Designing a minibinder against the ABC transporter protein DrrA

The target is the bacterial daunorubicin/doxorubicin resistance ABC transporter ATP-binding protein DrrA.

Target sequence: MVTVRNISKIYNKTIKALDNISLDVKRGSVTALLGPNGAGKTTLVRILATLLTPEHGSARVAGFDIIRDAQKLRSVIGLAGQYAAVDESLTGRENLEMVGRLYHLSALSARQRAEELLQQFDLDDAGDRILKTYSGGMRRRLDLAASLVVRPQILFLDEPTTGLDPRGRFALWHVIRELVKDGTTVLLTTQYMEEADQLANKIFVIDRGSIIAQGTADELKKQVGGDVLELHVADRSFINEAVGVITQFGNEVPHINEDTNIITMAVTGGTSVLVDVVRKFDVANIKINDIVLRRPSLDDVFLTLTGHTAE

Starting binder sequence: DRHGLRLVEKDGRPVFERNGKELASVKLEDGVEKYTITLNGRQINFFLLITLDEIEEFLEEEAKRQQ

Predicted structure:
Amino acid sequence: MVTVRNISKIYNKTIKALDNISLDVKRGSVTALLGPNGAGKTTLVRILATLLTPEHGSARVAGFDIIRDAQKLRSVIGLAGQYAAVDESLTGRENLEMVGRLYHLSALSARQRAEELLQQFDLDDAGDRILKTYSGGMRRRLDLAASLVVRPQILFLDEPTTGLDPRGRFALWHVIRELVKDGTTVLLTTQYMEEADQLANKIFVIDRGSIIAQGTADELKKQVGGDVLELHVADRSFINEAVGVITQFGNEVPHINEDTNIITMAVTGGTSVLVDVVRKFDVANIKINDIVLRRPSLDDVFLTLTGHTAE
Amino acid sequence: DRHGLRLVEKDGRPVFERNGKELASVKLEDGVEKYTITLNGRQINFFLLITLDEIEEFLEEEAKRQQ
């Protein structure tokens, strides 16, 4: 569905927003581009959606070249994300009908399509209310519905749940899963590890304009190399001593969150490590608030690969 | 038949005019294309991946409906 080959994007002749990006999106799947803000996620989506021209490299979307076939490509892709795609002064139904007319559906077809989308997105009861009265989650579902009026082959979702509460986020995830069940191809960007974990068939991890890892969520989590020991140090003045003690139990460098006094490190050895760490901290007279041994998350993967959190 | 519709450029952005009145324009806003369409005296805004040909055809269809 999507093929990206060695794409680079340079702003102001000096800032490499993307540095030699290559990736593929499989038809009928969800692919996630996972990384922090500023990593290049939105830049890549804009290039693939024909809104931005790369300095180097090439890409094809749905068999179309993003430069030479840009106008034809726009008829087979949808884009939704962080922006308000539709007009708040219109009702939900009026917005969807207007979008249909802008894409040259007949009046009858535009009306029928609007009704279908209102039902599919659980907005039929609200369809004749002005968008100004919609909740944030309802607004995001309608924005997504507008991108689907002409039934695109691939949907680009740029941070689709940013700013939504948990209820709104779960509702939008449900809609995305249903679209994929019906055969829609999705490329989404996200900084939320749980979003990538819950939605994506394949994940590309991006940092500082480069792809640093790829795989399924499970494949990526295996790169941590073991379970994660998480330790809350009571007194910040003892953090360096605590790191010295905990380093004895692992093969990797501990990570320190100085804002929370939490130290994390990948370890092997199961619950015996936990007991030994507690004993060593008692001997060293280092007070801890909490200690836990847990399974790795995608946050741990990102930290392992980059040395910093995705935030 | 274009009913007097013209595509011109104002401040680097495409603008559709009829009888000196702006009916639609496109500008890049926050990295996405914002379409402003004047319909029945109201300005309606969309962030869509549409083309200038599609806007032109819509405006011509709208003119036919008002006749």

All structures and binding effects described here are computational estimates that only experiments could confirm.

The first variant, E33P+I44A, is expected to be a stronger binder than the starting design. Both positions lie in strands of the binder. Proline at 33 keeps the glutamate's packing against target L51 but gives up its salt bridge to target R74, and the backbone of binder I50 also loses a hydrogen bond to R74. Alanine at 44 still touches target D87 but falls short of L90. These losses do not explain the gain, and neither substitution can be credited alone. The variant becomes the current lead.

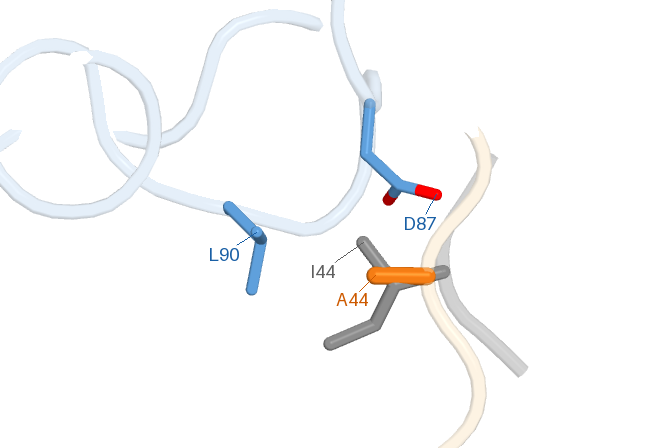
I44A beside target D87 and L90, with the old side chain in gray, the new one in orange and target residues in blue. Each close-up shows one of several predicted models, with close polar atoms joined by dashes; the text counts only contacts that most of the models share.

G31W+E57N is predicted to be strongly deleterious. In the current lead, binder G31 sits in a loop that just grazes target R46 and L51, while E57, in the binder's helix, packs against target H104 and hydrogen-bonds to it. The variant cannot be placed reliably on the target, so its contacts are unknown. Tryptophan may be too bulky for the loop, though the change at 57 could also contribute.

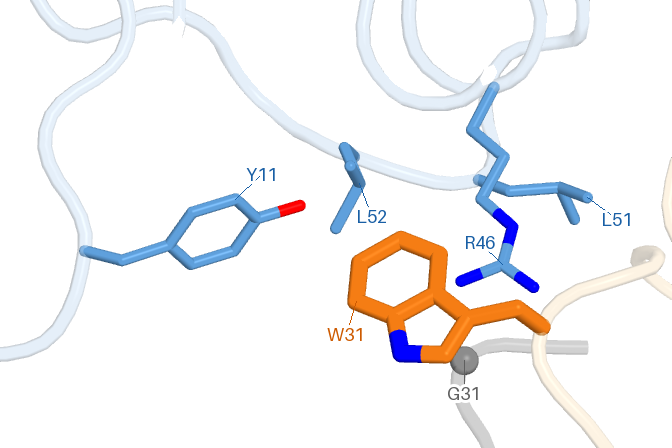
G31W overlaid on the current lead's pose, with target Y11, R46, L51 and L52.

E57D is predicted to be neutral. Aspartate keeps the negative charge on a side chain one carbon shorter, and it still packs against target H104 but no longer makes the hydrogen bond. That bond therefore seems to add little. The current lead keeps E57.

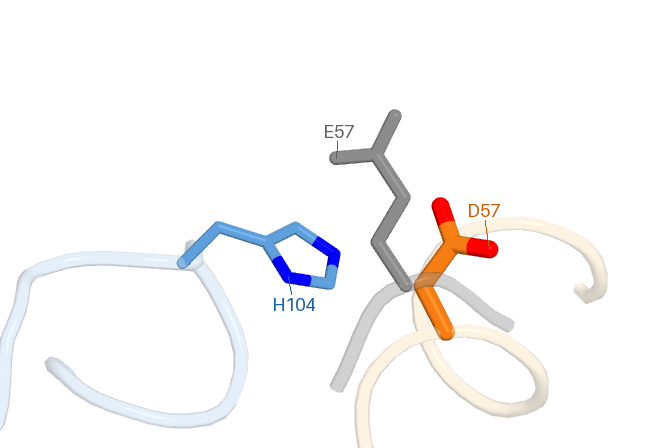
E57D next to target H104.

N45V comes out behind in the prediction. Binder N45 lies in a strand whose backbone hydrogen-bonds to target D87. With valine, a backbone bond to D87 survives, but the one joining the two main chains is lost. A side chain branched close to the backbone may shift the strand enough to spoil this pairing, so N45 stays.

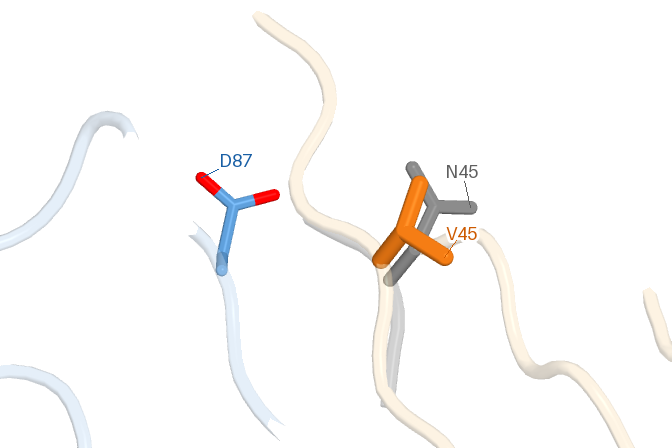
N45V next to target D87.

F46L is expected to be a much weaker binder. Binder F46 rests its ring on a hydrophobic patch formed by target V86, M98, V99 and L102, whereas leucine reaches only V86 and M98. The damage spreads: binder I37 loses contact with M98, and binder N45 and F47 lose their main-chain pairing with target D87 and A85. A new salt bridge from binder R42 to target E94 does not compensate. The large ring probably both fills the patch and holds the neighboring backbone in position, and it is retained.

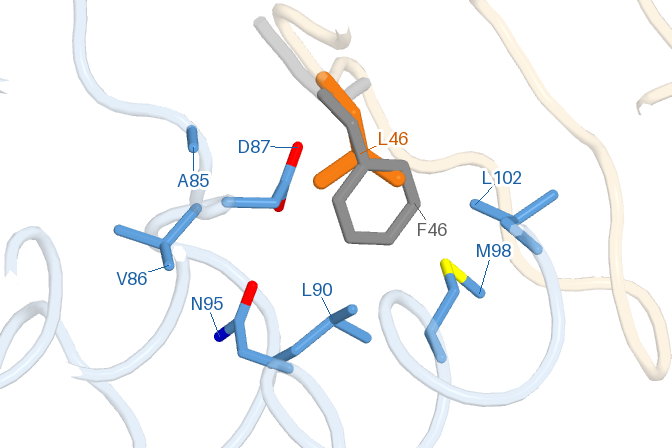
F46L among target A85, V86, D87, L90, N95, M98 and L102.

F46P+E54V falls far behind the current lead in the prediction, with no dependable binding arrangement. Proline removes the ring from the hydrophobic patch and, lacking an amide hydrogen, fits poorly in a strand. Valine replaces binder E54, a helix residue that packs against target Y103 and H104 and makes a backbone hydrogen bond with H104. Given the leucine result, position 46 is a likely cause, but the effect of valine cannot be separated.

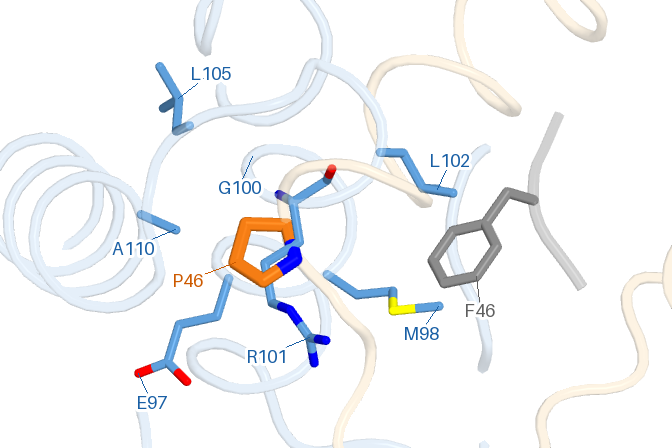
F46P overlaid on the current lead's pose, with target E97, M98, G100, R101, L102, L105 and A110.

F46P+I50L is also predicted to be highly deleterious, and its position on the target is again uncertain. Binder I50 is a loop residue that packs against target Y103, and leucine preserves its size and hydrophobicity. The proline shared with the previous variant is the simpler explanation, which leaves the merit of leucine at 50 unknown.

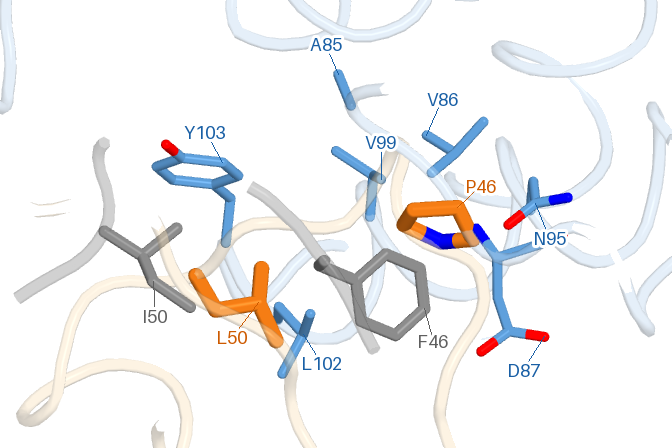
F46P+I50L overlaid on the current lead's pose, with target A85, V86, D87, N95, V99, L102 and Y103.

For L48N+I50M, the expectation is a far weaker binder. In the current lead, binder L48 and I50 extend the hydrophobic contact from a loop, meeting target V99 and Y103 respectively. The variant yields no trustworthy model of the complex. Asparagine would put a polar amide against a nonpolar surface, and methionine is more flexible than isoleucine, so either could be costly. Neither is kept.

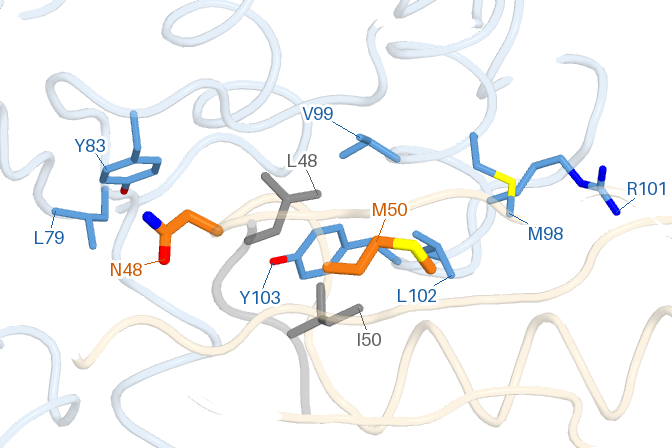
L48N+I50M overlaid on the current lead's pose, with target L79, Y83, M98, V99, R101, L102 and Y103.

E54D is predicted to be beneficial. The binder's glutamate packs against target Y103 and H104, with a hydrogen bond to H104 that involves the backbone. Aspartate gives up Y103, keeps the packing on H104 and forms a side-chain hydrogen bond with it. The shorter, less flexible side chain may hold its carboxylate in a better position for the histidine. The same shortening is neutral at 57, which shows how much the effect depends on location. This variant becomes the current lead.

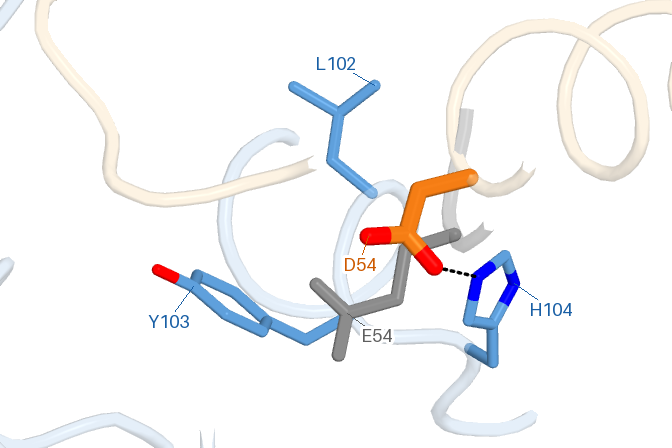
E54D beside target L102, Y103 and H104.

G31D+A44S comes out about level in the prediction. Aspartate at binder position 31 packs against target L52, where glycine only brushes R46 and L51. Binder A44, which in the current lead touches L90 as well as D87 on the target, becomes a serine that touches only D87. The changes may each be minor or may cancel. Glycine is apparently not essential at 31, but neither substitution is carried forward.

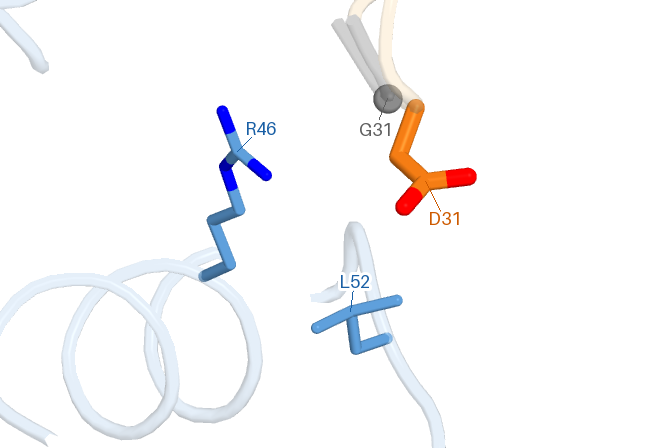
G31D beside target R46 and L52.

R42K+F46Y is expected to be a weaker binder. Binder R42 has only marginal contact with target S89, L90 and E94, and lysine packs against L90. Tyrosine at 46 keeps the phenylalanine's contacts with target V86, M98, V99 and L102, so lost packing does not account for the result. Its hydroxyl may be unwelcome in a nonpolar patch, although the lysine could be responsible instead. The current lead is unchanged.

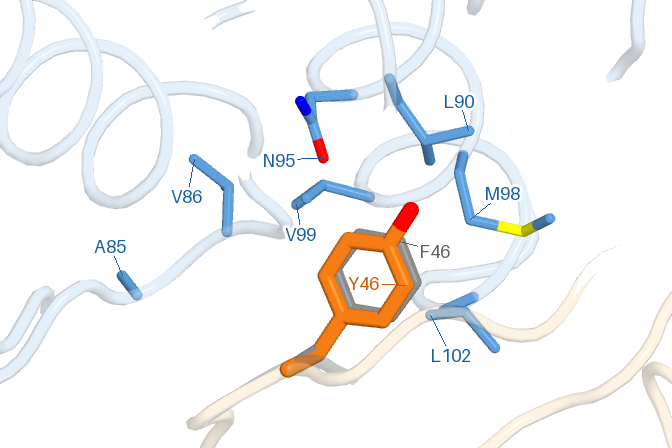
F46Y among target A85, V86, L90, N95, M98, V99 and L102.

R65M makes essentially no difference to the prediction. Binder R65, near the end of the helix, brings its positive charge close to target R101. Methionine removes that pairing of like charges but hardly contacts R101. Any repulsion is probably weak, perhaps because water screens it, and R65 remains.

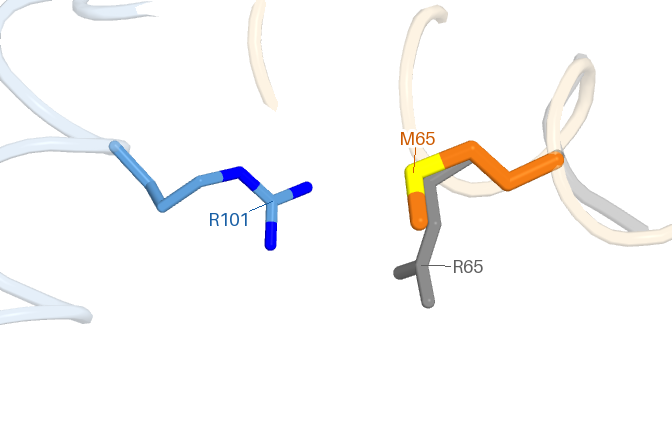
R65M near target R101.

D54N+I55Y is predicted to be severely deleterious, and the variant finds no convincing placement on the target. Asparagine removes the charge from binder D54, the hydrogen-bond partner of target H104. Tyrosine adds a large ring at binder position 55, where isoleucine only skims target L102. A poorer interaction with the histidine and crowding beside the helix are both plausible causes. Neither substitution is adopted.

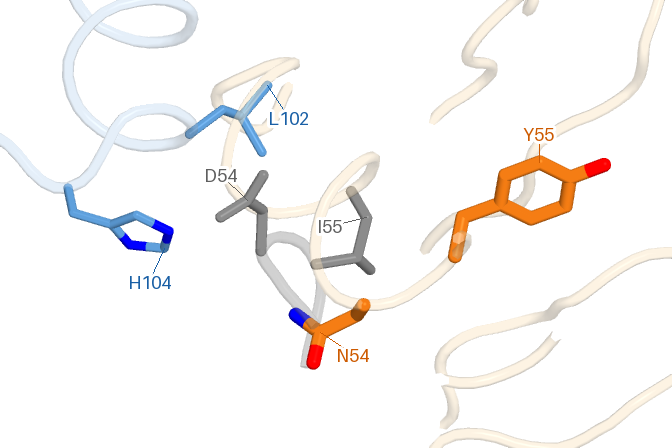
D54N+I55Y overlaid on the current lead's pose, with target L102 and H104.

E29V+I55V comes out ahead in the prediction. Binder E29, in a strand, makes no consistent contact with the target, whereas valine packs against target Y83, as binder D30 now does too. The smaller valine at 55 loses the faint contact with target L102. Elsewhere, binder F46 trades target V86 for L90, binder L48 gains Y103, and binder F47 stops packing against A85. Fuller coverage of the Y83 ring is a reasonable explanation, though the substitutions are not tested separately. Both are kept.

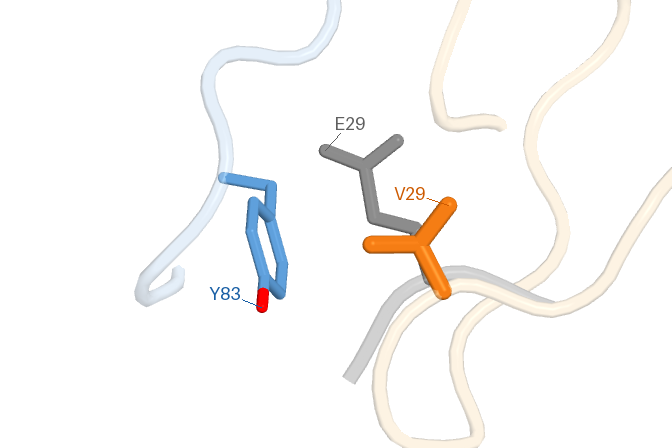
E29V next to target Y83.

This last variant is the best design overall. It carries E29V+E33P+I44A+E54D+I55V and is expected to be a much stronger binder than the starting design, with a confidently modelled interface.

Final binder sequence: DRHGLRLVEKDGRPVFERNGKELASVKLVDGVPKYTITLNGRQANFFLLITLDDVEEFLEEEAKRQQ

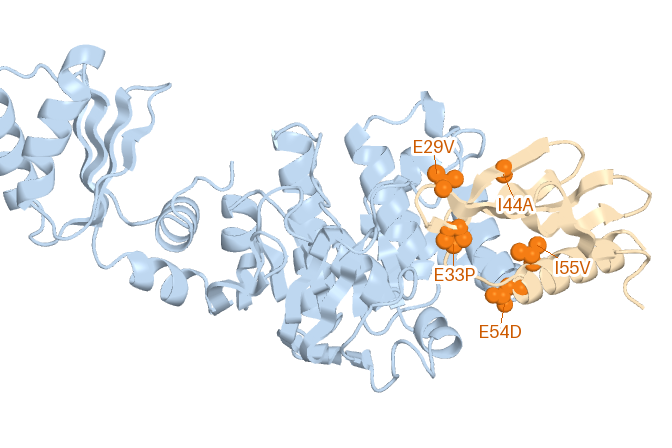
The final complex, with the target in pale blue, the binder in pale orange and side chains that differ from the start as orange spheres.

The predictions favor a binder that covers the hydrophobic patch around target M98, V99, L102 and Y103. Phenylalanine at binder position 46 is the best-supported anchor, surrounded by the nonpolar I37, L48, I50 and F58. Beside it, the backbones of binder N45 and F47 hydrogen-bond to target D87 and A85, and a small residue suffices at 44. Target Y83 and L51 offer a second surface for nonpolar side chains, supplied by binder V29, V32, P33, F47 and L49.

Among the polar contacts, the predictions favor a short acidic side chain at binder position 54, facing target H104, and accept either acid at 57. Binder D30 and E62 form salt bridges with target R46 and R101, although their value is untested, and removing the charge at 65 brings no predicted gain. The substitutions to avoid most clearly are leucine at 46 and valine at 45. Proline or tyrosine at 46, bulky rings at 31 or 55, a polar residue at 48 and an uncharged one at 54 are also suspect, with the caution that each is seen only alongside another substitution.